# Reading the interface between a minibinder and a phage P2 protein

A tryptophan on a surface loop is the landmark of this site, offering a broad aromatic ring for a helix to lean against. It belongs to our target, the uncharacterized 12.9 kDa protein in the GpA 3' region of Escherichia phage P2. The binder is a three-helix miniprotein of 74 residues. However plausible they look, the structures and binding effects here are all computed, not measured.

Target sequence: MMAKIHEVKLHAKYFDLVLEGKKRAEFRKKDRNYERGDTLILHEWVQGVFTGRKVEARITDVTDLSDWLEDYVLLHRILGEILPLTVKLAVSSTFFINLRRRTVAIYLL

Starting binder: GMTPKELARETLSVAEEIEEKAEESGNEEGQFTAQQLKDVLVGIIMSAEEMSEDELISNLEELLEEAREVNEKV

Backbone model:
């Protein structure tokens, strides 16, 4: 069975975080059959417009969240190739969102 | 009270409502905030085994309250 290619939108505010290796997983509806080894093409999108930037990644693991959240998966992925001058593969990082007075780590290996 | 899974599902439902309203009105900041709420929710779920049940419920209740407050504004 051949590996599939999935093309998905990525909000522009996340795009640089992905390139910097600070966001390394995709929380997505289970609207297609995502499998380990498939390719993700993340297309930068803002307010109904594709900006033209995109990045290729490979799905390294699929966490089925159905025990918690029906119809959702967490896709672990790594960028599909090392770019010589503009992108490094990142070490693990913790993304903190402070909504009001809370900080919660959004962290994914 | 609600179970952790019930809290998580309600939080997602509220975040999806925020996203739909923000998308319909062209509210880009609201769309991004909805995504942030979903990301925080997933972070709590993926860390749930490292928390006591009381910590888990407290974190999810706080997130749900935040989501509801955002939903009132969008």
């Amino acid at each position: 069975m051949m590996a599939k290619i999935h093309e998905v939108k990525l909000h522009a505010k996340y795009f640089d975080l992905v390139l910097e290796g600070k966001k390394r997983a995709e929380f997505r509806k289970k609207d297609r059959n995502y499998e380990r080894g498939d390719t993700l093409i993340l297309h930068e999108w803002v307010q109904g417009v594709f900006t033209g930037r995109k990045v290729e990644a490979r799905i390294t693991d699929v966490t089925d969240l159905s025990d918690w959240l029906e119809d959702y998966v967490l896709l672990h992925r790594i960028l599909g190739e090392i770019l010589p001058l503009t992108v490094k593969l990142a070490v693990s990082s913790t993304f903190f969102i402070n909504l009001r007075r809370r900080t919660v780590a959004i962290y994914l290996l | 009270g609600m179970t952790p899974k019930e809290l998580a599902r309600e939080t997602l439902s509220v975040a999806e409502e925020i996203e739909e309203k923000a998308e319909e009105s062209g509210n880009e900041e609201g769309q991004f905030t909805a995504q942030q709420l979903k990301d925080v929710l997933v972070g709590i779920i993926m860390s749930a085994e490292e928390m006591s049940e009381d910590e888990l419920i407290s974190n999810l209740e706080e997130l749900l309250e935040e989501a509801r407050e955002v939903n009132e504004k969008v």

The binder surrounds that tryptophan, target W68, with P4, K5, A8 and R9 from helix 1, I45 and A48 from helix 2, and L56 from helix 3. Next door, binder L12, L41, V42 and M46 cover a hydrophobic patch that includes target F27, L69, Y72 and L74. The start of helix 2 meets a more polar edge, formed by target H11, K13, Y14 and Q47. Each design is made from, and compared with, the best so far, which we call the parent.

## K5R

When K5R is introduced into the parent, predicted binding is essentially unchanged. The lysine in helix 1 lies against target D67 and W68. Arginine keeps the W68 contact and hydrogen-bonds to the D67 backbone, but the binder shifts and its L56 leaves W68. The gains and losses may cancel, and the parent stays.

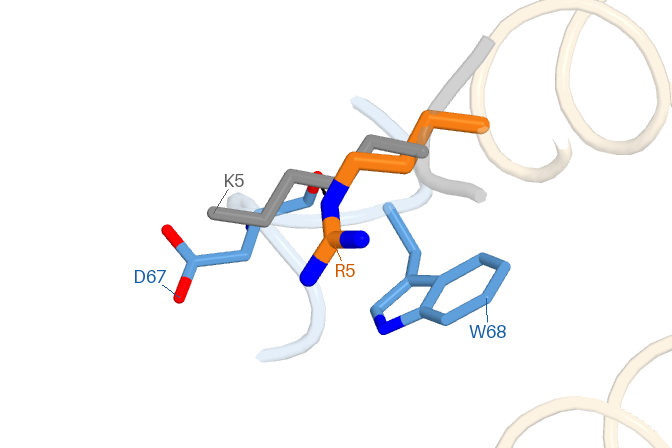
K5R beside target D67 and W68, with the old side chain in gray, the new one in orange and target residues in blue. Throughout, dashed lines are the polar contacts of just the one model drawn; some don't hold up in repeat predictions, and the text doesn't count them.

## K5W and E62Y

With K5W and E62Y, predicted affinity falls far below the parent's. The mutations remove the lysine beside target D67 and W68, and a helix 3 salt bridge to target R102. The complex can no longer be modelled reliably, so contacts cannot tell us which is to blame. Neither is kept.

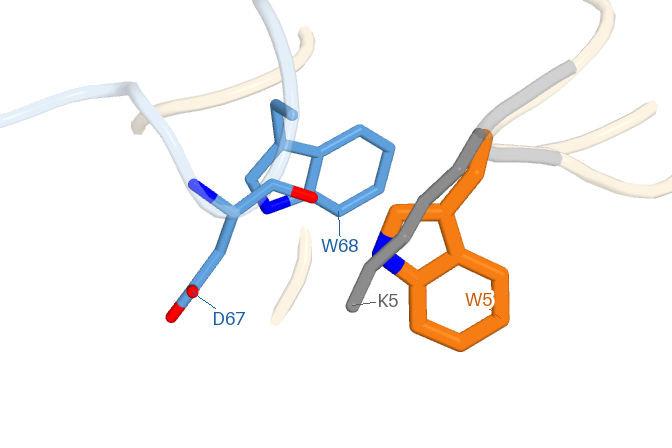
K5W with target D67 and W68.

## E28N

The predicted verdict on E28N is that binding holds steady. The glutamate at the start of helix 2 rests against target Q47. Asparagine stays there, adding a hydrogen bond to target H11 and another from its own backbone to Q47. These bring no clear benefit, perhaps because exposed polar groups are already well served by water, and the parent stands.

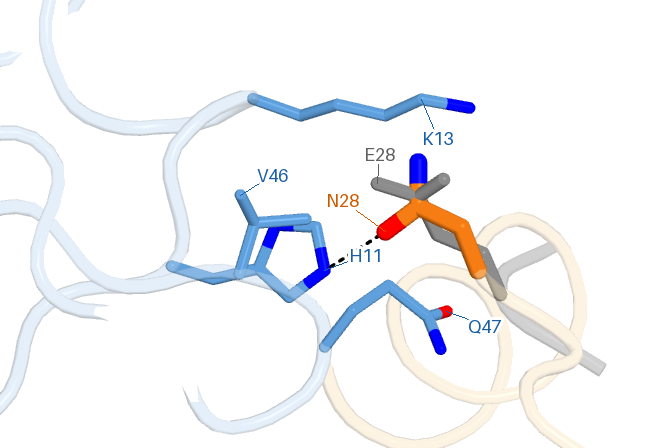
E28N with target H11, K13, V46 and Q47.

## E28N, Q31E and E62Q

When E28N, Q31E and E62Q go in together, modelled binding again changes little. Binder N28 bonds to target H11, which E31 only grazes, and Q62 gives up the salt bridge to target R102 to lie against T103. That salt bridge looks dispensable, at least in this combination. None of the three is carried forward.

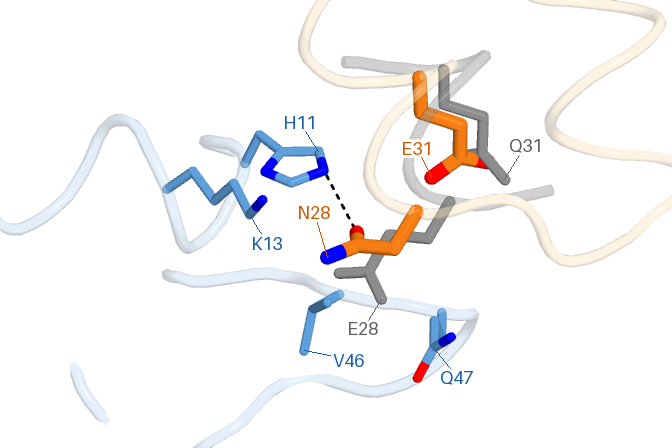
E28N and Q31E with target H11, K13, V46 and Q47.

## F32E and L63Q

F32E with L63Q leaves predicted affinity below the parent's, and both are dropped. Binder F32 spreads its ring across target H11, K13 and Y14. Glutamate hydrogen-bonds to H11 but loses Y14, and the pose moves. Lost aromatic packing is a plausible cause, although L63Q, which removes a faint contact with target R102, could also loosen the binder's own fold.

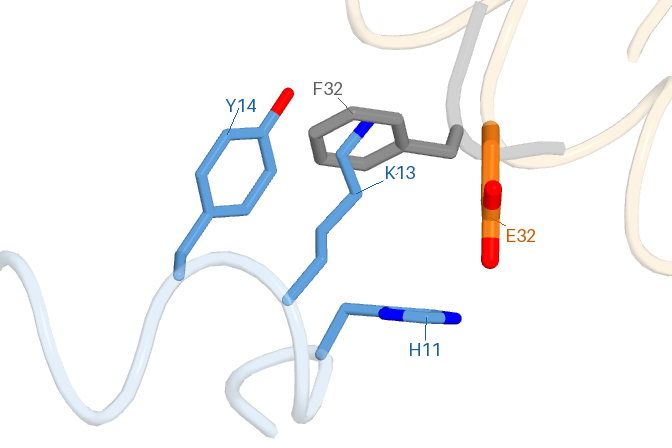
F32E with target H11, K13 and Y14.

## K5R, L12H and E29D

For K5R, L12H and E29D, the verdict is improved predicted binding. Binder R5 bonds to the backbone of target D67, and histidine takes over the leucine's place against target F27, L69 and Y72. Binder D29 forms a salt bridge with target K13, where the glutamate had no lasting partner. Since K5R alone was neutral, the other mutations are likelier contributors, but this design cannot separate them. All three pass into the new parent.

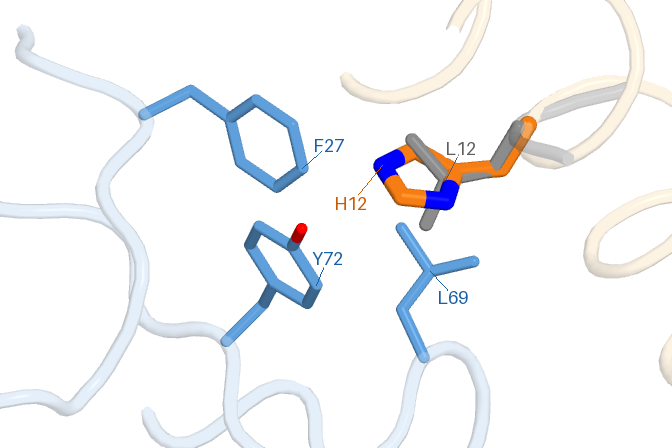
L12H with target F27, L69 and Y72.

## R5K and E66Q

When R5K and E66Q enter the parent, predicted binding is probably weakened. Lysine still touches target D67 and W68 but lacks the arginine's hydrogen bond to the backbone. In helix 3, Q66 keeps the glutamate's contact with target L99 and adds a bond to its backbone. Either mutation could be responsible for any loss, and neither is kept.

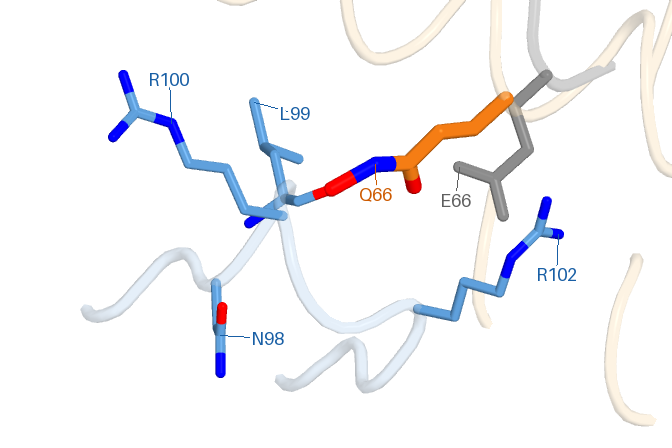
E66Q with target N98, L99, R100 and R102.

## E28D and V40R

With E28D and V40R, predicted affinity rises above the parent's. Aspartate keeps the hydrogen bond to target H11, gives up V46, and now also presses against H11 and bonds to the Q47 backbone. The shorter acid may fit this polar edge more closely. Binder V40 touched target R102, whereas R40 finds no regular partner, and the pose shifts. Credit cannot be divided here, and both mutations go forward.

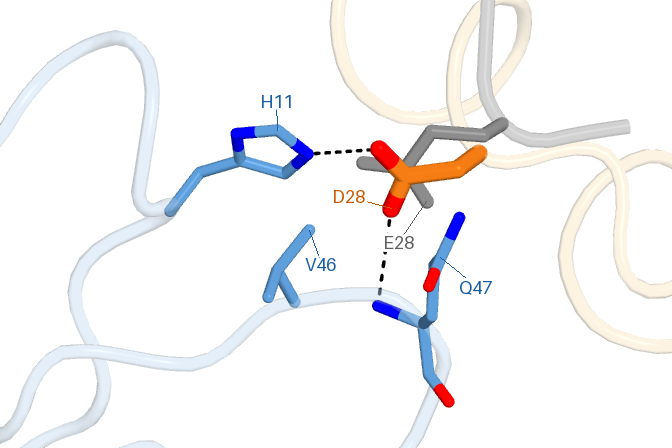
E28D with target H11, V46 and Q47.

## H12L and K38V

The computed verdict on H12L with K38V is worse binding, so the parent is retained. Leucine meets the same target residues as histidine, F27, L69 and Y72, and valine touches F27 as the lysine did. Farther off, binder D28 loses its bond to the target Q47 backbone but gains a salt bridge with K13. The contacts offer no clear explanation.

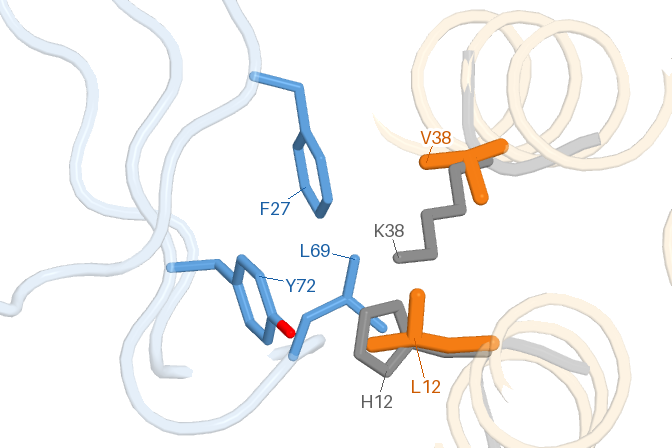
H12L and K38V with target F27, L69 and Y72.

## D39L

When D39L is made in the parent, predicted binding weakens. The aspartate, midway along helix 2, hydrogen-bonds to target Y14, while leucine can only lean on it. Binder Q36 picks up a bond to Y14, apparently without making up the difference. This suggests that position 39 benefits from a hydrogen-bonding group, and the aspartate stays.

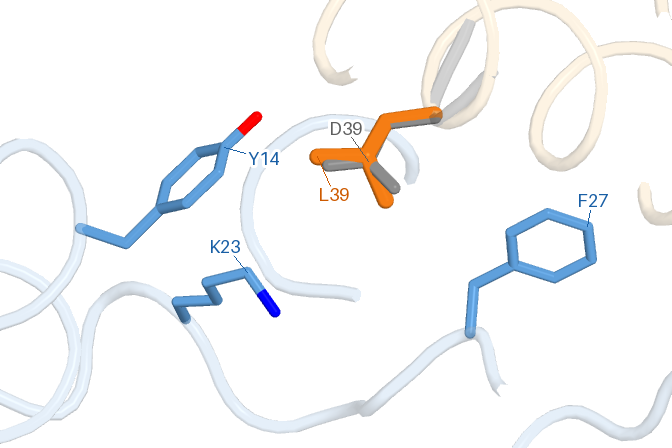
D39L with target Y14, K23 and F27, the old binder overlaid on the new pose.

## I45W

I45W sends predicted affinity far below the parent's and is discarded. Binder I45 sits against target W68 and L69, and with tryptophan there the binder has no dependable placement on the target. Most likely the indole is too large for a space that isoleucine already fills.

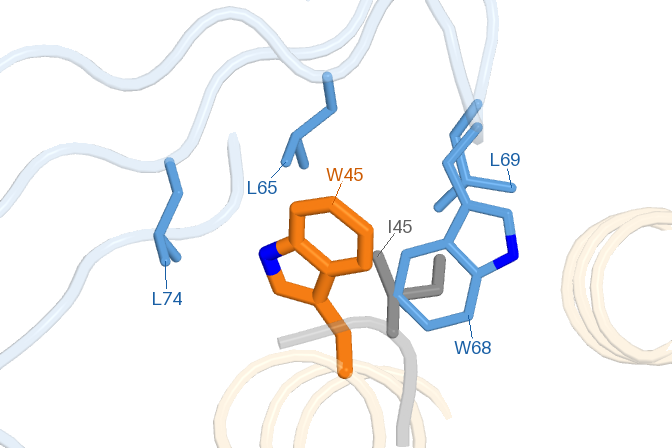
I45W with target L65, W68, L69 and L74.

## D39Y

For D39Y, the prediction is steady binding. Tyrosine trades the hydrogen bond to target Y14 for packing against Y14, K23 and F27, and bonds to K23 and the F27 backbone. Unlike leucine it still has a polar group, which may be why it is tolerated. Meanwhile binder R5 loses target W68 and binder D28 loses target H11, possibly offsetting the gains. The parent keeps D39.

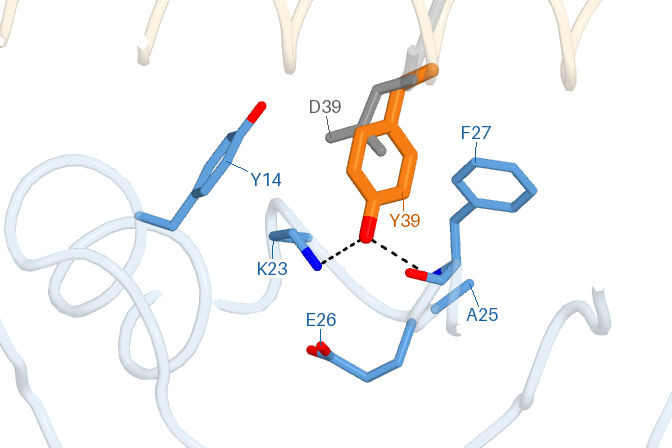
D39Y with target Y14, K23, A25, E26 and F27.

## D28E

When D28E restores the longer acid, predicted binding is weakened. Glutamate still bonds to target H11 and the Q47 backbone, and it reaches V46, but neither it nor binder F32 now packs against H11. One extra methylene seems to loosen the fit around that ring. Because binder R40 is unchanged, this isolates a benefit from aspartate, which is retained.

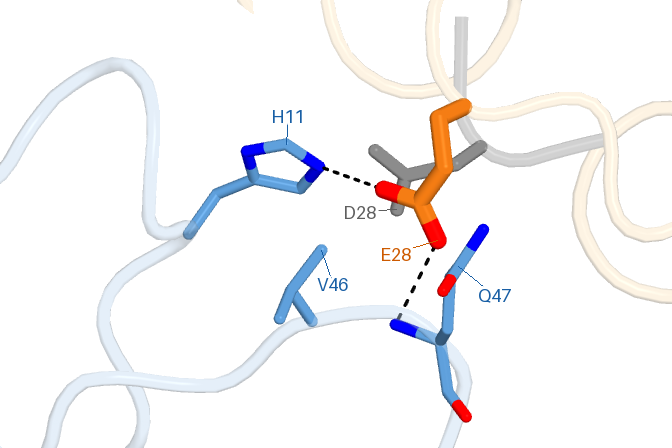
D28E with target H11, V46 and Q47.

## H12Y, F32Y and Q35Y

With H12Y, F32Y and Q35Y, predicted affinity drops sharply. Binder Y12 keeps the histidine's neighbours and bonds to target Y72. Y32 exchanges target H11 for L17, and Y35 lies on target Y14 and K23, where glutamine made only glancing contacts. Binder D28, however, loses its bonds to target H11 and Q47. The added bulk may pry that edge apart, though no single tyrosine can be blamed. All are dropped.

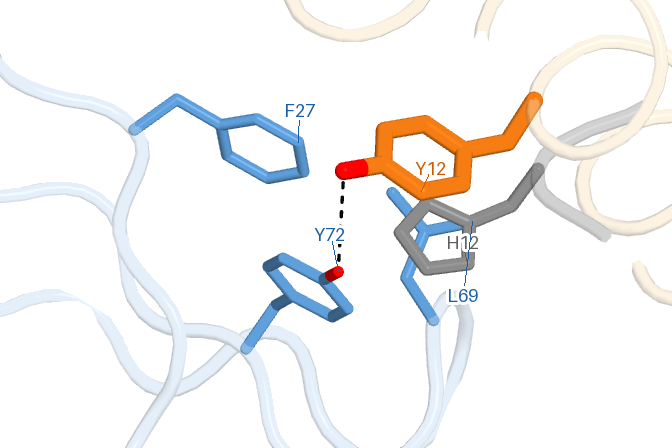
H12Y with target F27, L69 and Y72.

## Q35V and V42W

The verdict on Q35V with V42W is much worse predicted binding. Binder V35 settles on target Y14, and W42 meets the same target F27, L65 and L74 as the valine did. Yet hydrogen bonds break at both ends of the site, from binder R9 to target D67 and from binder D28 to target H11. The tryptophan may act as a wedge in the middle, though it is not tested alone. The parent stands.

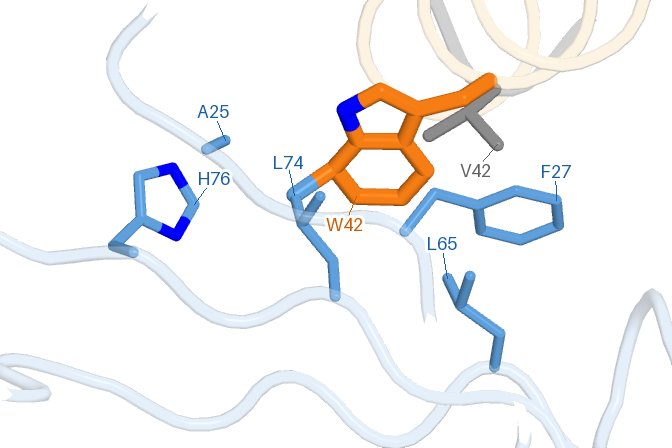
V42W with target A25, F27, L65, L74 and H76.

## H12L

When H12L is introduced by itself, modelled binding weakens, so histidine stays. Both side chains contact target F27, L69 and Y72, and with leucine, binder E16 even regains a hydrogen bond to Y72. The contacts do not explain the preference, although a flat imidazole may suit the two aromatic neighbours better than a branched chain does.

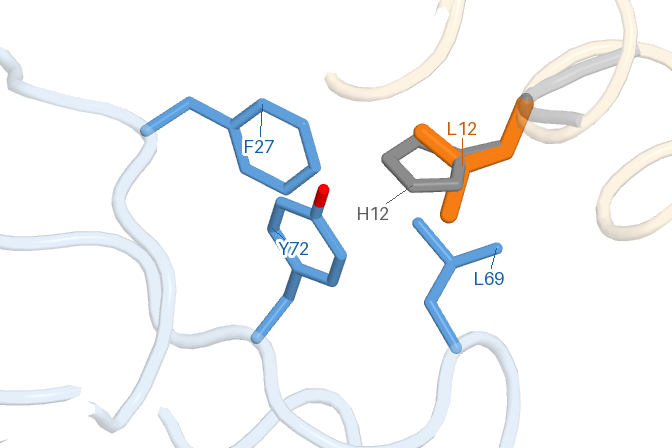
H12L with target F27, L69 and Y72.

## G1S

G1S lifts predicted affinity above the parent's and is kept. Neither glycine nor serine at the binder's N-terminus makes a persistent contact with the target, so the interface does not account for the gain. An effect on the start of helix 1 is possible, but that is conjecture.

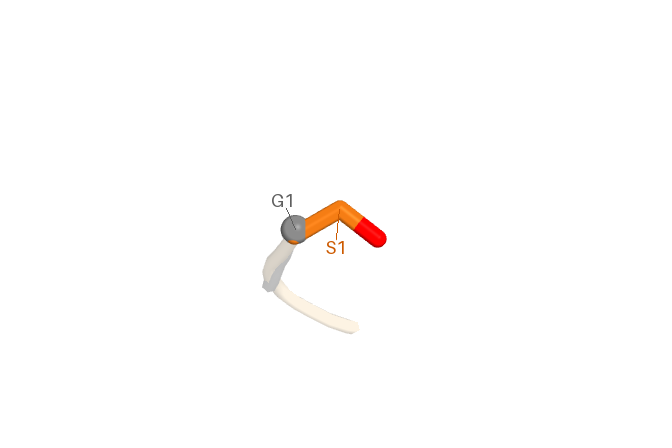
G1S, with no target residue close enough to be drawn.

## What this target wants from a binder

The best design carries G1S, K5R, L12H, E28D, E29D and V40R. It is predicted to bind far better than the starting binder, with a confidently modelled interface.

Its sequence: SMTPRELARETHSVAEEIEEKAEESGNDDGQFTAQQLKDRLVGIIMSAEEMSEDELISNLEELLEEAREVNEKV

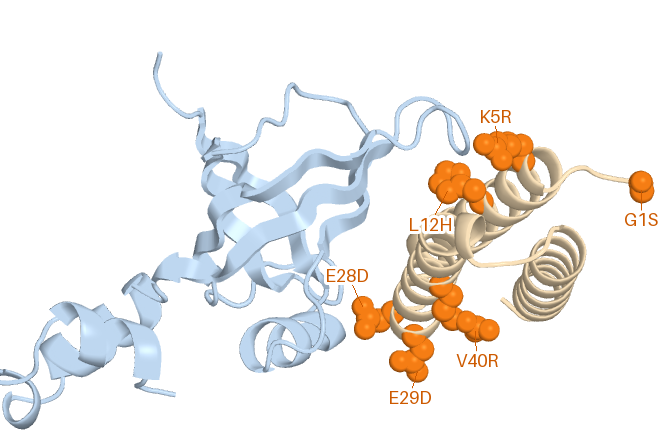
The whole final complex, with the target in pale blue, the binder in pale orange and side chains that differ from the start as orange spheres.

The predictions favor a close collar around target W68, made from binder P4, R5, A8, R9, I45, A48 and L56, with both arginines bonding to the loop's backbone. Over the neighbouring hydrophobic patch, the best design keeps aliphatic side chains at binder positions 41, 42, 45 and 46, while histidine is preferred to leucine at 12.

Along the polar edge, they favor aspartate over glutamate at binder position 28, facing target H11 and Q47. Binder position 39 appears to need a hydrogen-bonding side chain near target Y14 and K23, and aspartate and tyrosine serve about equally. Binder F32 across target H11, K13 and Y14, and binder D29 paired with K13, also look worth keeping, though that evidence comes from combined mutations.

The main thing to avoid is added bulk where the surfaces already meet. Tryptophan at binder position 45 is predicted to be very damaging, as are the combinations containing tryptophan at 5 or 42, or tyrosines at 12, 32 and 35. A new hydrogen bond often brings no predicted gain, so each should be weighed against what the mutation disturbs elsewhere on the interface.